Redesigning a nanobody against a Bacteroidota host attachment protein

The target is a host attachment protein from Bacteroidota, possibly a single domain of it: MTRNMGIWIDGSKAVIIELNGDEAIIQEVLANVDYRERIPGEGKNAAGFGNQYFDMEHRKEHRIQDQRKHFLDNVRTHALSADQLVVFGPAGTKTELEKMFRLDHIMAGKLLAVHTAPVMTHNQMTAWIRKYFKNTHVEL

The starting nanobody, numbered sequentially rather than by an antibody scheme: EVQLVESGGGLVQTGDSLRLSCAASGSDISSLLMAWFRQAPGKQRELVARVGASGNTKYADFAKVRFTISRDTAKQTVYLQMSSLRPEDTAVYYCAVVELFDDYWGQGTQVTVSS

Predicted starting complex, target first:
Amino acid sequence: MTRNMGIWIDGSKAVIIELNGDEAIIQEVLANVDYRERIPGEGKNAAGFGNQYFDMEHRKEHRIQDQRKHFLDNVRTHALSADQLVVFGPAGTKTELEKMFRLDHIMAGKLLAVHTAPVMTHNQMTAWIRKYFKNTHVEL
Amino acid sequence: EVQLVESGGGLVQTGDSLRLSCAASGSDISSLLMAWFRQAPGKQRELVARVGASGNTKYADFAKVRFTISRDTAKQTVYLQMSSLRPEDTAVYYCAVVELFDDYWGQGTQVTVSS
């Protein structure tokens, strides 16, 4: 039996839906990315702190990139069981996931398509994924 | 909205080769699942081959040995290379893409294989 999977993803979460006959198995993976700045002594006068602010911005950017990578790696781990998968979502996170999957020799063989999609309910996601895989009826 | 235009069909003889082309416009196909279908008179439309976003391919059993699907994302074009053609390959061949809520189809191109 082919394991068909859909991944709806945005900046805050991924909803991973595996089709199992008439049933769908749904898992959520949260993106625990903290975009807040961690600056000691809020309210400091920014004049004269140019190098200090530069260092803080670089540390913040590095932390955010690490957290996003961890999120996408976690999505990959949940998707390893799929034989075929489709990715969809409203913004740029789906494109980041696509880039990661294309460079991954295991995941690249599974990726069928990446689509722009709005925010959707779990029922809407499931219905779309069932229709999508019905339209691609070639048994593996 | 994607628009698809097939070309390259025609009348050929058993054993010949033929390359079908599907030109896409209106959207970037590099991240989309593209497919070739065919429909012979009086028969249901059937999948021939598909190619996914990463270049991964799948074929119907009748096509696995004789047909090759490929794409050129720079030209926004999908190809079906058909070899060792047989009279039973006679059909209208359609290019298709699956979008979020709708499928898009080309007009079709006729392939006729004479004995």

Every structure here, and every verdict on whether binding rises, falls or holds, comes from computation rather than measurement.

The first mutant makes the replacements Ala53→Ser and Ser54→Ala in CDR2. Ala53 rests on the target's Leu111 and uses its backbone to hydrogen-bond with Arg102 and Leu112, while Ser54 touches the target's Ala108 and bonds to its backbone. Predicted binding is greatly improved, and this becomes the parent sequence. Ser53 keeps the backbone bonds, Ala54 still touches Ala108, and the binder's Arg71 no longer sits close to the target's Arg102. Easing that repulsion may help, though neither replacement can be credited alone.

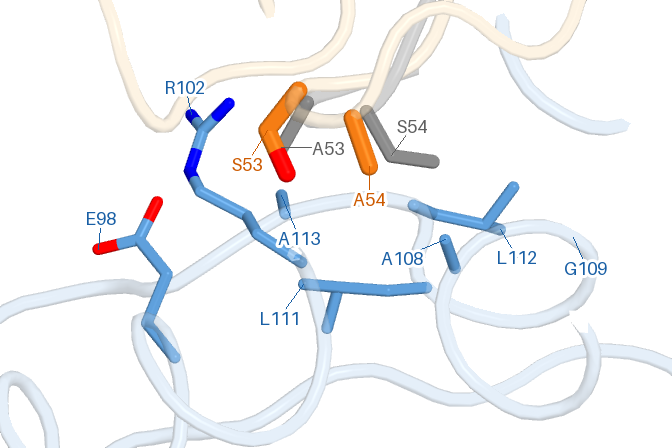
Ala53→Ser and Ser54→Ala near the target's Arg102, Ala108, Leu111 and Leu112, with old side chains gray, new ones orange and target residues blue. In every panel, a dashed line is a polar contact in that particular model; the description keeps to bonds found in a majority of the models.

Next comes Ser53→Glu, at the serine whose backbone bonds to the target's Arg102 and Leu112. The replacement is predicted to weaken binding sharply, and no reliable bound structure emerges. Glutamate might seem a natural partner for Arg102, but it probably lacks room where the backbones meet, and the target's acidic Glu98 is nearby.

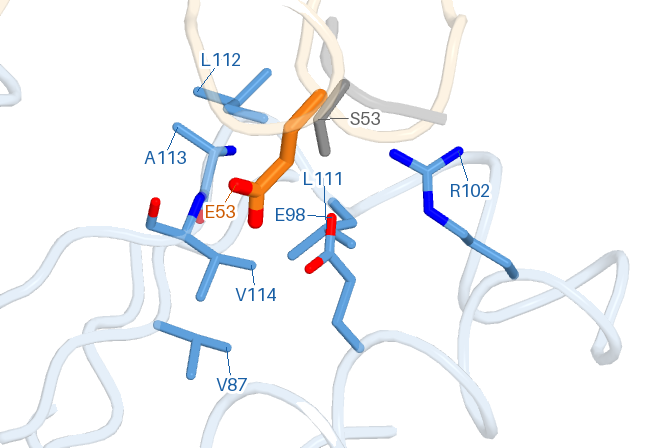
Ser53→Glu laid onto the parent's pose, near the target's Glu98, Arg102 and Leu112.

Ala54→Pro is paired with Phe101→Asp in CDR3. Ala54 touches the target's Ala108, and the backbone of Phe101 bonds to the target's Lys131. The pair is predicted to strengthen binding, and both replacements join the parent sequence. Pro54 lies against the target's Arg102, Ala108 and Leu111, while Asp101 forms a salt bridge with Lys131. Proline may both fill its niche and stiffen the loop, and aspartate supplies a complementary charge, so either could contribute.

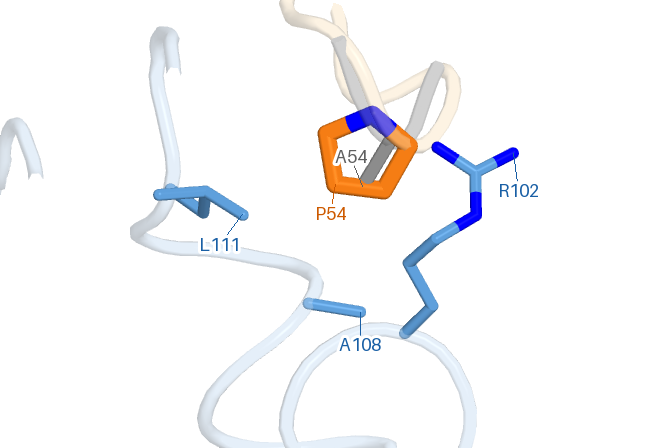
Ala54→Pro with the target's Arg102, Ala108 and Leu111.

Ser53→Met puts a long, uncharged side chain on the residue that bonds to the target's Arg102 and Leu112. Predicted binding is much reduced. Methionine reaches the target's Glu98, Arg102 and Leu111, but the backbone bonds disappear and the binder's Pro54 leaves Ala108 and Leu111. Bulk here seems to lever the loop away from the target.

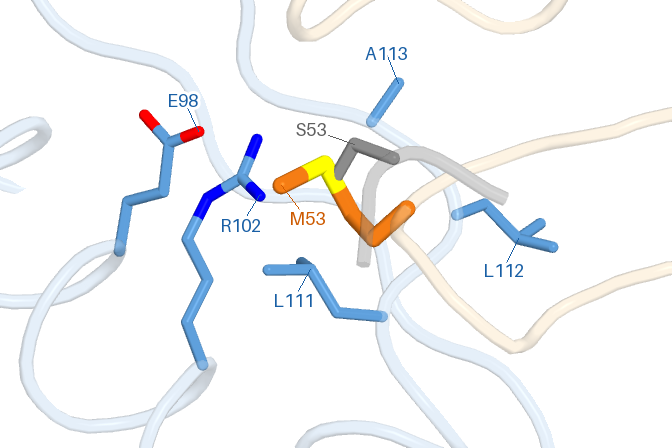
Ser53→Met among the target's Glu98, Arg102, Leu111 and Leu112.

The following mutant combines Ser31→Phe in CDR1 with Pro54→Ile. Ser31 hydrogen-bonds to the target's Glu98 and pairs backbone to backbone with Val114; Pro54 sits against the target's Arg102, Ala108 and Leu111. Together they are predicted to impair binding severely. Ile54 keeps proline's partners, but Phe31 merely leans on Glu98, and the binder loses its Ser53 bond to Arg102 and its Asp101 salt bridge. The larger side chains may shift the whole fit.

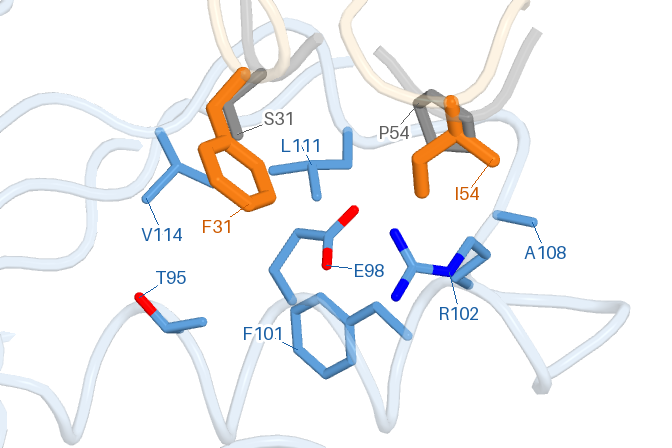
Ser31→Phe and Pro54→Ile beside the target's Glu98, Arg102, Ala108, Leu111 and Val114.

Leu33→Ile in CDR1 and Leu100→Trp in CDR3 alter hydrophobic contacts. Leu33 touches the target's Leu112 and Val138, and Leu100 nestles against the target's Trp128, Lys131 and Tyr132. Predicted binding falls steeply, with no trustworthy model of the complex. Tryptophan may be too large for its site, or isoleucine's branching may fit poorly; this mutant cannot separate the possibilities.

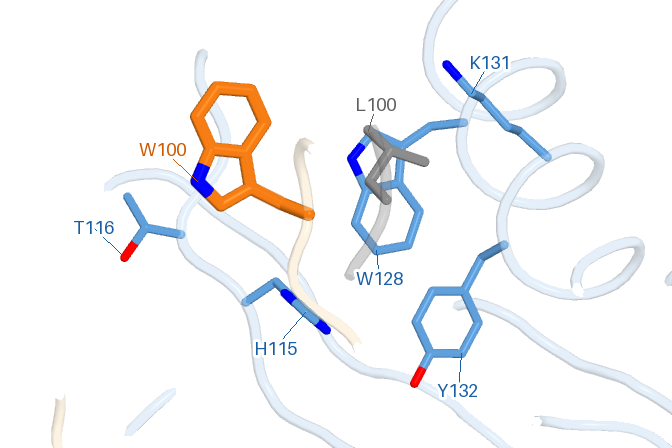
Leu100→Trp laid onto the parent's pose, beside the target's Trp128, Lys131 and Tyr132.

Asp101→Thr changes the residue that forms the salt bridge with the target's Lys131. This is predicted to weaken binding greatly. Thr101 holds the lysine only through a backbone hydrogen bond, and the binder's Leu100 loses touch with it as well. Since this replacement stands alone, it suggests that the negative charge matters and that a small polar group is no substitute.

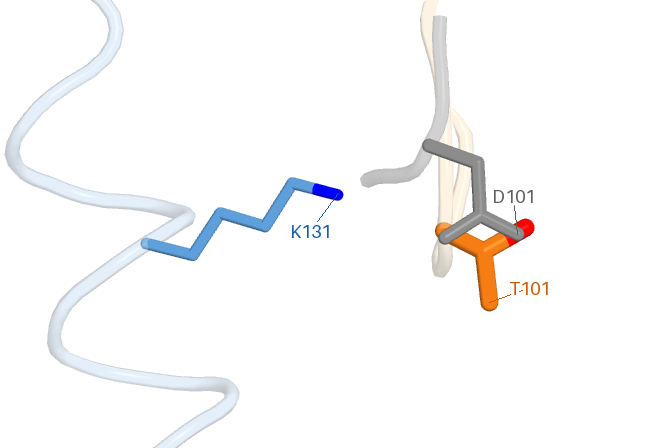
Asp101→Thr next to the target's Lys131.

With Leu33→Phe, an aromatic ring replaces the leucine lying on the target's Leu112 and Val138. Predicted binding is far poorer, and the nanobody cannot be placed with confidence. Both side chains are hydrophobic, so shape is the likely issue: a rigid ring may not fit where leucine does.

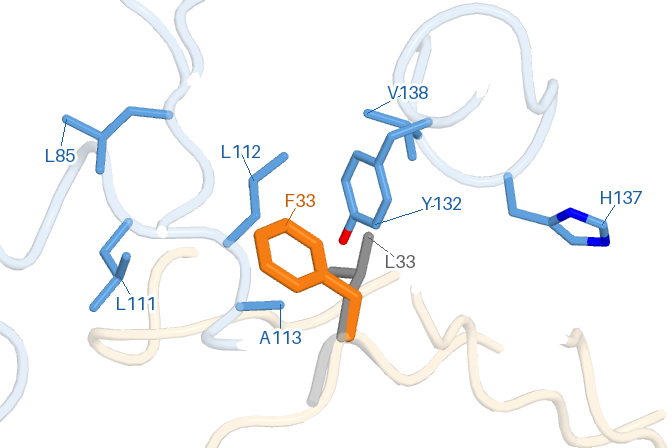
Leu33→Phe laid onto the parent's pose, near the target's Leu112, Tyr132 and Val138.

Pro54→Arg and Asn56→Asp bring charges into CDR2. Pro54 contacts the target's Arg102, Ala108 and Leu111, and Asn56 hydrogen-bonds to the target's backbone at Gly109 and Leu111. The mutant is predicted to impair binding heavily and yields no dependable pose. Arginine would sit near the like-charged Arg102, and aspartate cannot donate hydrogen bonds to backbone carbonyls as asparagine can. Either could be responsible.

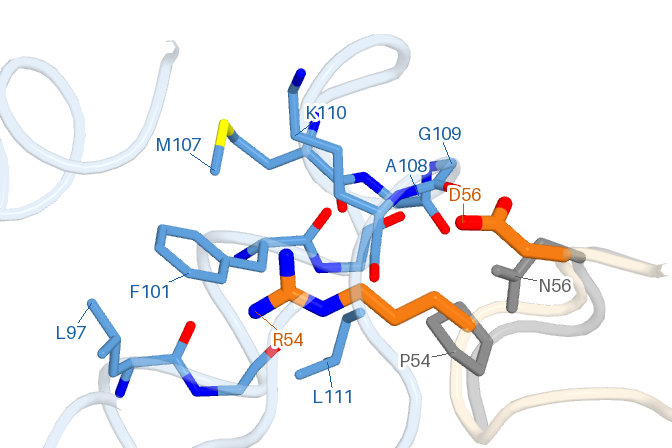
Pro54→Arg and Asn56→Asp laid onto the parent's pose, near the target's Arg102, Ala108, Gly109 and Leu111.

Ser31→Gly removes the side chain from a residue bonded to the target's Glu98 and Val114. A large loss of binding is predicted. The backbone pairing with Val114 survives, and the binder's Leu32 picks up the target's His115, but the bond to Glu98 is gone. The serine hydroxyl appears valuable, and glycine may also loosen the loop.

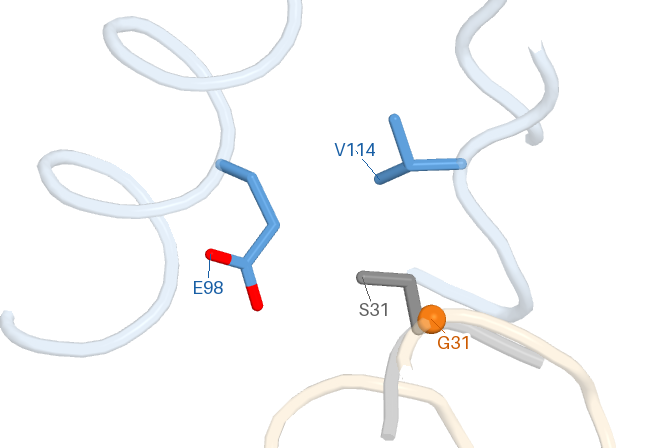
Ser31→Gly with the target's Glu98 and Val114.

Arg50→Gly, in CDR2, strips away an arginine that hydrogen-bonds to the target's Gln84. Predicted binding is drastically reduced, and the bound arrangement becomes uncertain. Besides removing that bond, deleting so long a side chain probably leaves a gap in the interface.

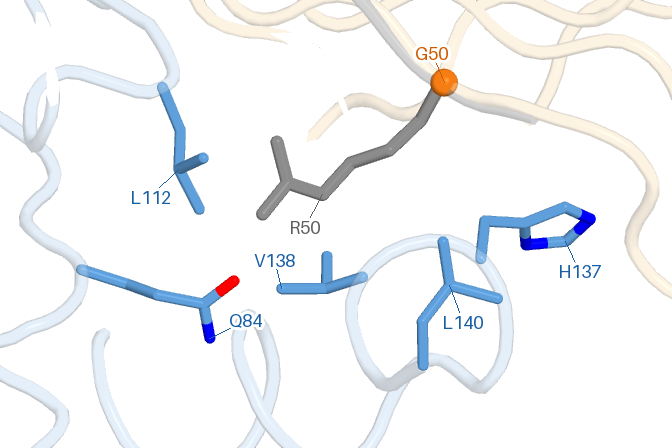
Arg50→Gly laid onto the parent's pose, near the target's Gln84, His137 and Val138.

Another mutant carries Ser31→Arg and Pro54→Glu. Ser31 bonds to the target's Glu98 and Val114, while Pro54 rests on the target's Arg102, Ala108 and Leu111. The combination is predicted to weaken binding substantially. Salt bridges do form, from Arg31 to Glu98 and from Glu54 to Arg102, and Arg31 also bonds to the target's Thr95. But Glu54 lies close to the like-charged Glu98, and the binder's Ser53 loses its bond to Arg102. The new charge pairs apparently cannot make up for a disturbed fit.

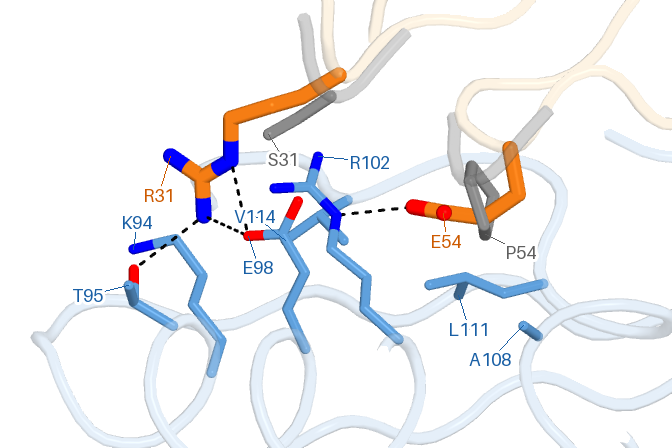
Ser31→Arg and Pro54→Glu among the target's Thr95, Glu98, Arg102 and Val114.

Leu100→Asp places an acid where leucine meets the target's Trp128, Lys131 and Tyr132. Predicted binding drops a long way, and no convincing complex is found. Although the lysine is close, the aromatic rings and the lysine's hydrocarbon stem make a largely nonpolar surface, where burying a charge is probably costly.

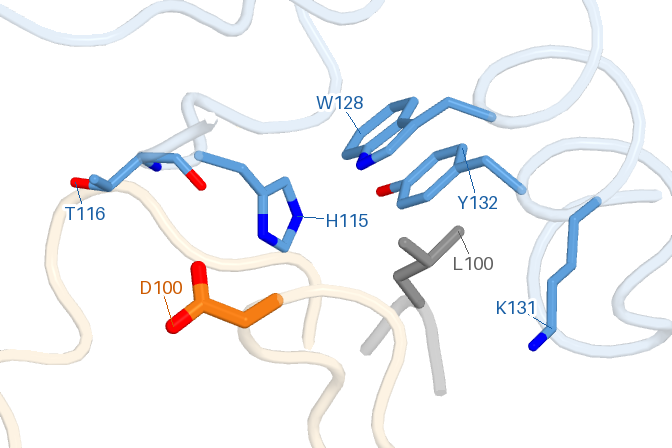
Leu100→Asp laid onto the parent's pose, by the target's Trp128, Lys131 and Tyr132.

Ser31→Leu offers a hydrophobic side chain in place of the serine bonded to the target's Glu98 and Val114. Predicted binding is reduced. Leu31 touches both and keeps the backbone pairing, but cannot hydrogen-bond to the glutamate. The binder's Leu33 also leaves the target's Leu112 and Val138, and Ser53 lets go of Arg102. Leucine's packing may repay only part of what is lost.

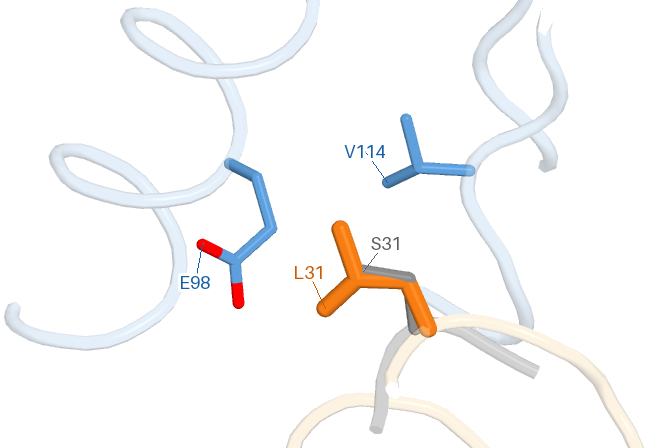
Ser31→Leu beside the target's Glu98 and Val114.

Leu100→Val shortens the side chain lying against the target's Trp128, Lys131 and Tyr132. The replacement is predicted to improve binding and enters the parent sequence. Valine keeps the same partners. Elsewhere, the binder's Leu32 meets the target's His115 and Asn56 gains a bond to the backbone of Ala108, while Leu33 slips off Val138. A more compact hydrophobic residue may let the nanobody settle better, though the local contacts alone do not explain the gain.

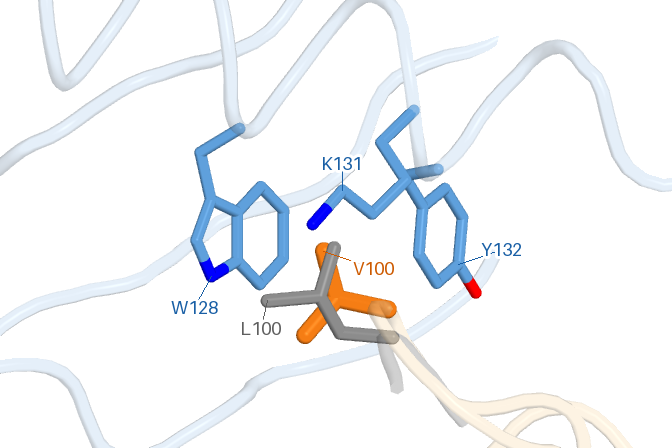
Leu100→Val against the target's Trp128, Lys131 and Tyr132.

Tyr59→Ser in CDR2 comes with Val100→Asn. Tyr59 only grazes the target's Leu140, whereas Val100 sits on the target's Trp128, Lys131 and Tyr132. These replacements are predicted to impair binding greatly, leaving no credible pose. A polar amide on that nonpolar patch is the likelier cause, echoing aspartate at the same position, but the tyrosine may also support the nanobody's own fold.

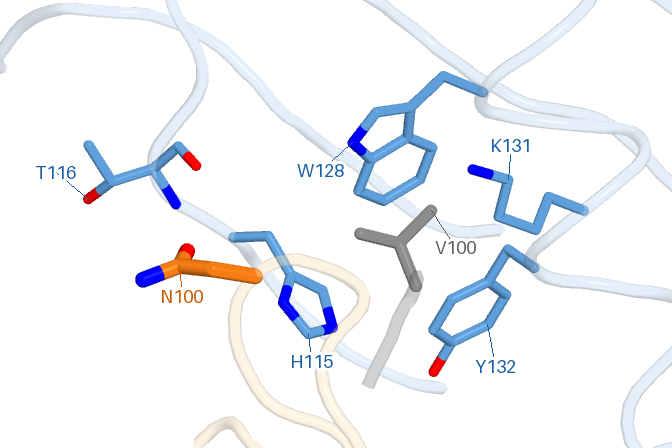
Val100→Asn laid onto the parent's pose, near the target's Trp128, Lys131 and Tyr132.

Met34→Leu in CDR1 accompanies Asp103→Asn in CDR3. Met34 has no consistent contact with the target, and Asp103 hydrogen-bonds to the target's Asn135 and His137. Predicted binding is essentially unchanged, and the parent sequence is kept. Leu34 also stays out of the interface, while Asn103 bonds to the backbone of Asn135. The binder's Phe37 and Leu47 leave His137, but Leu33 gains the target's Thr136. This part of the interface seems able to tolerate some rearrangement.

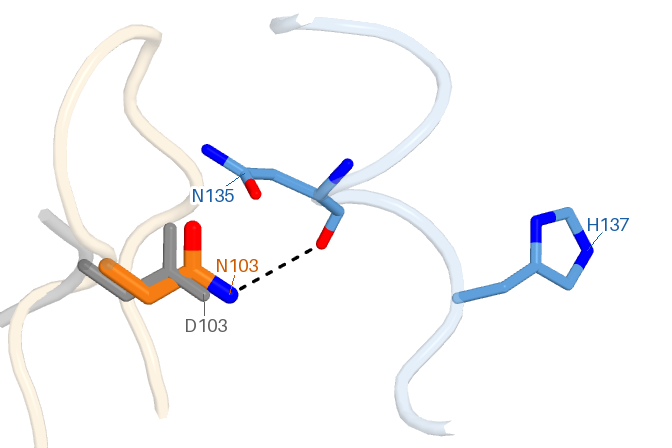
Asp103→Asn with the target's Asn135 and His137.

Ser53→Ala and Asp101→Phe restore the starting residues at those positions. Ser53 bonds through its backbone to the target's Arg102 and Leu112, and Asp101 pairs with the target's Lys131. Predicted binding is strongly reduced. Ala53 bonds to and rests on the target's Leu111 instead, the binder's Pro54 leaves Ala108 and Leu111, and Phe101 simply lies against the lysine. Losing the salt bridge probably hurts, as it appears to with threonine, so the share owed to alanine is unclear.

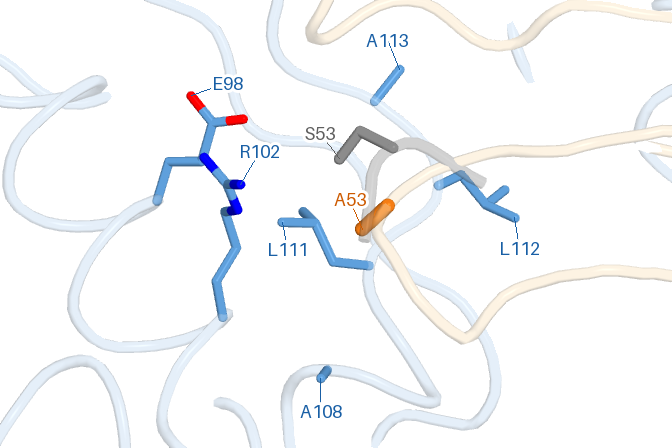
Ser53→Ala near the target's Arg102, Leu111 and Leu112.

The best design overall carries Ala53→Ser, Ser54→Pro, Leu100→Val and Phe101→Asp. It has a confidently modelled interface and is predicted to bind far better than the starting nanobody: EVQLVESGGGLVQTGDSLRLSCAASGSDISSLLMAWFRQAPGKQRELVARVGSPGNTKYADFAKVRFTISRDTAKQTVYLQMSSLRPEDTAVYYCAVVEVDDDYWGQGTQVTVSS

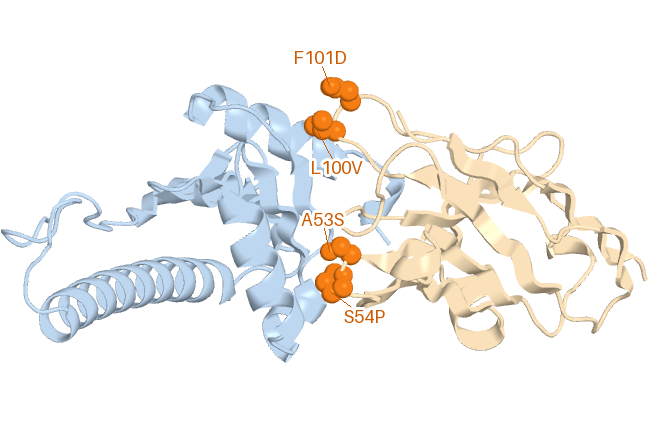
The final complex, with the target pale blue, the binder pale orange and side chains that differ from the start as orange spheres.

Around the target's Glu98, Arg102 and the stretch from Ala108 to Val114, the predictions favor compact residues that let the backbones meet. That means serine at binder position 31 to bond with Glu98, serine at 53, and proline at 54 against Ala108 and Leu111. Asparagine at 56 bonds to the target's backbone, although it is never tested alone. Nearby, the predictions favor keeping the binder's Leu33 on the target's Leu112 and its Arg50 within reach of Gln84.

At the target's Trp128, Lys131 and Tyr132, the predicted preference is for a modest hydrophobic side chain at binder position 100, valine over leucine, beside an aspartate at 101 that pairs with the lysine. Binder positions 34 and 103 appear to accept conservative replacements.

The predictions argue against bulk at binder positions 31, 33 and 53, glycine at 31 or 50, polar residues at 100 and loss of the charge at 101. They also disfavor the mutants with long charged side chains at 31, 53 or 54, even where new salt bridges form.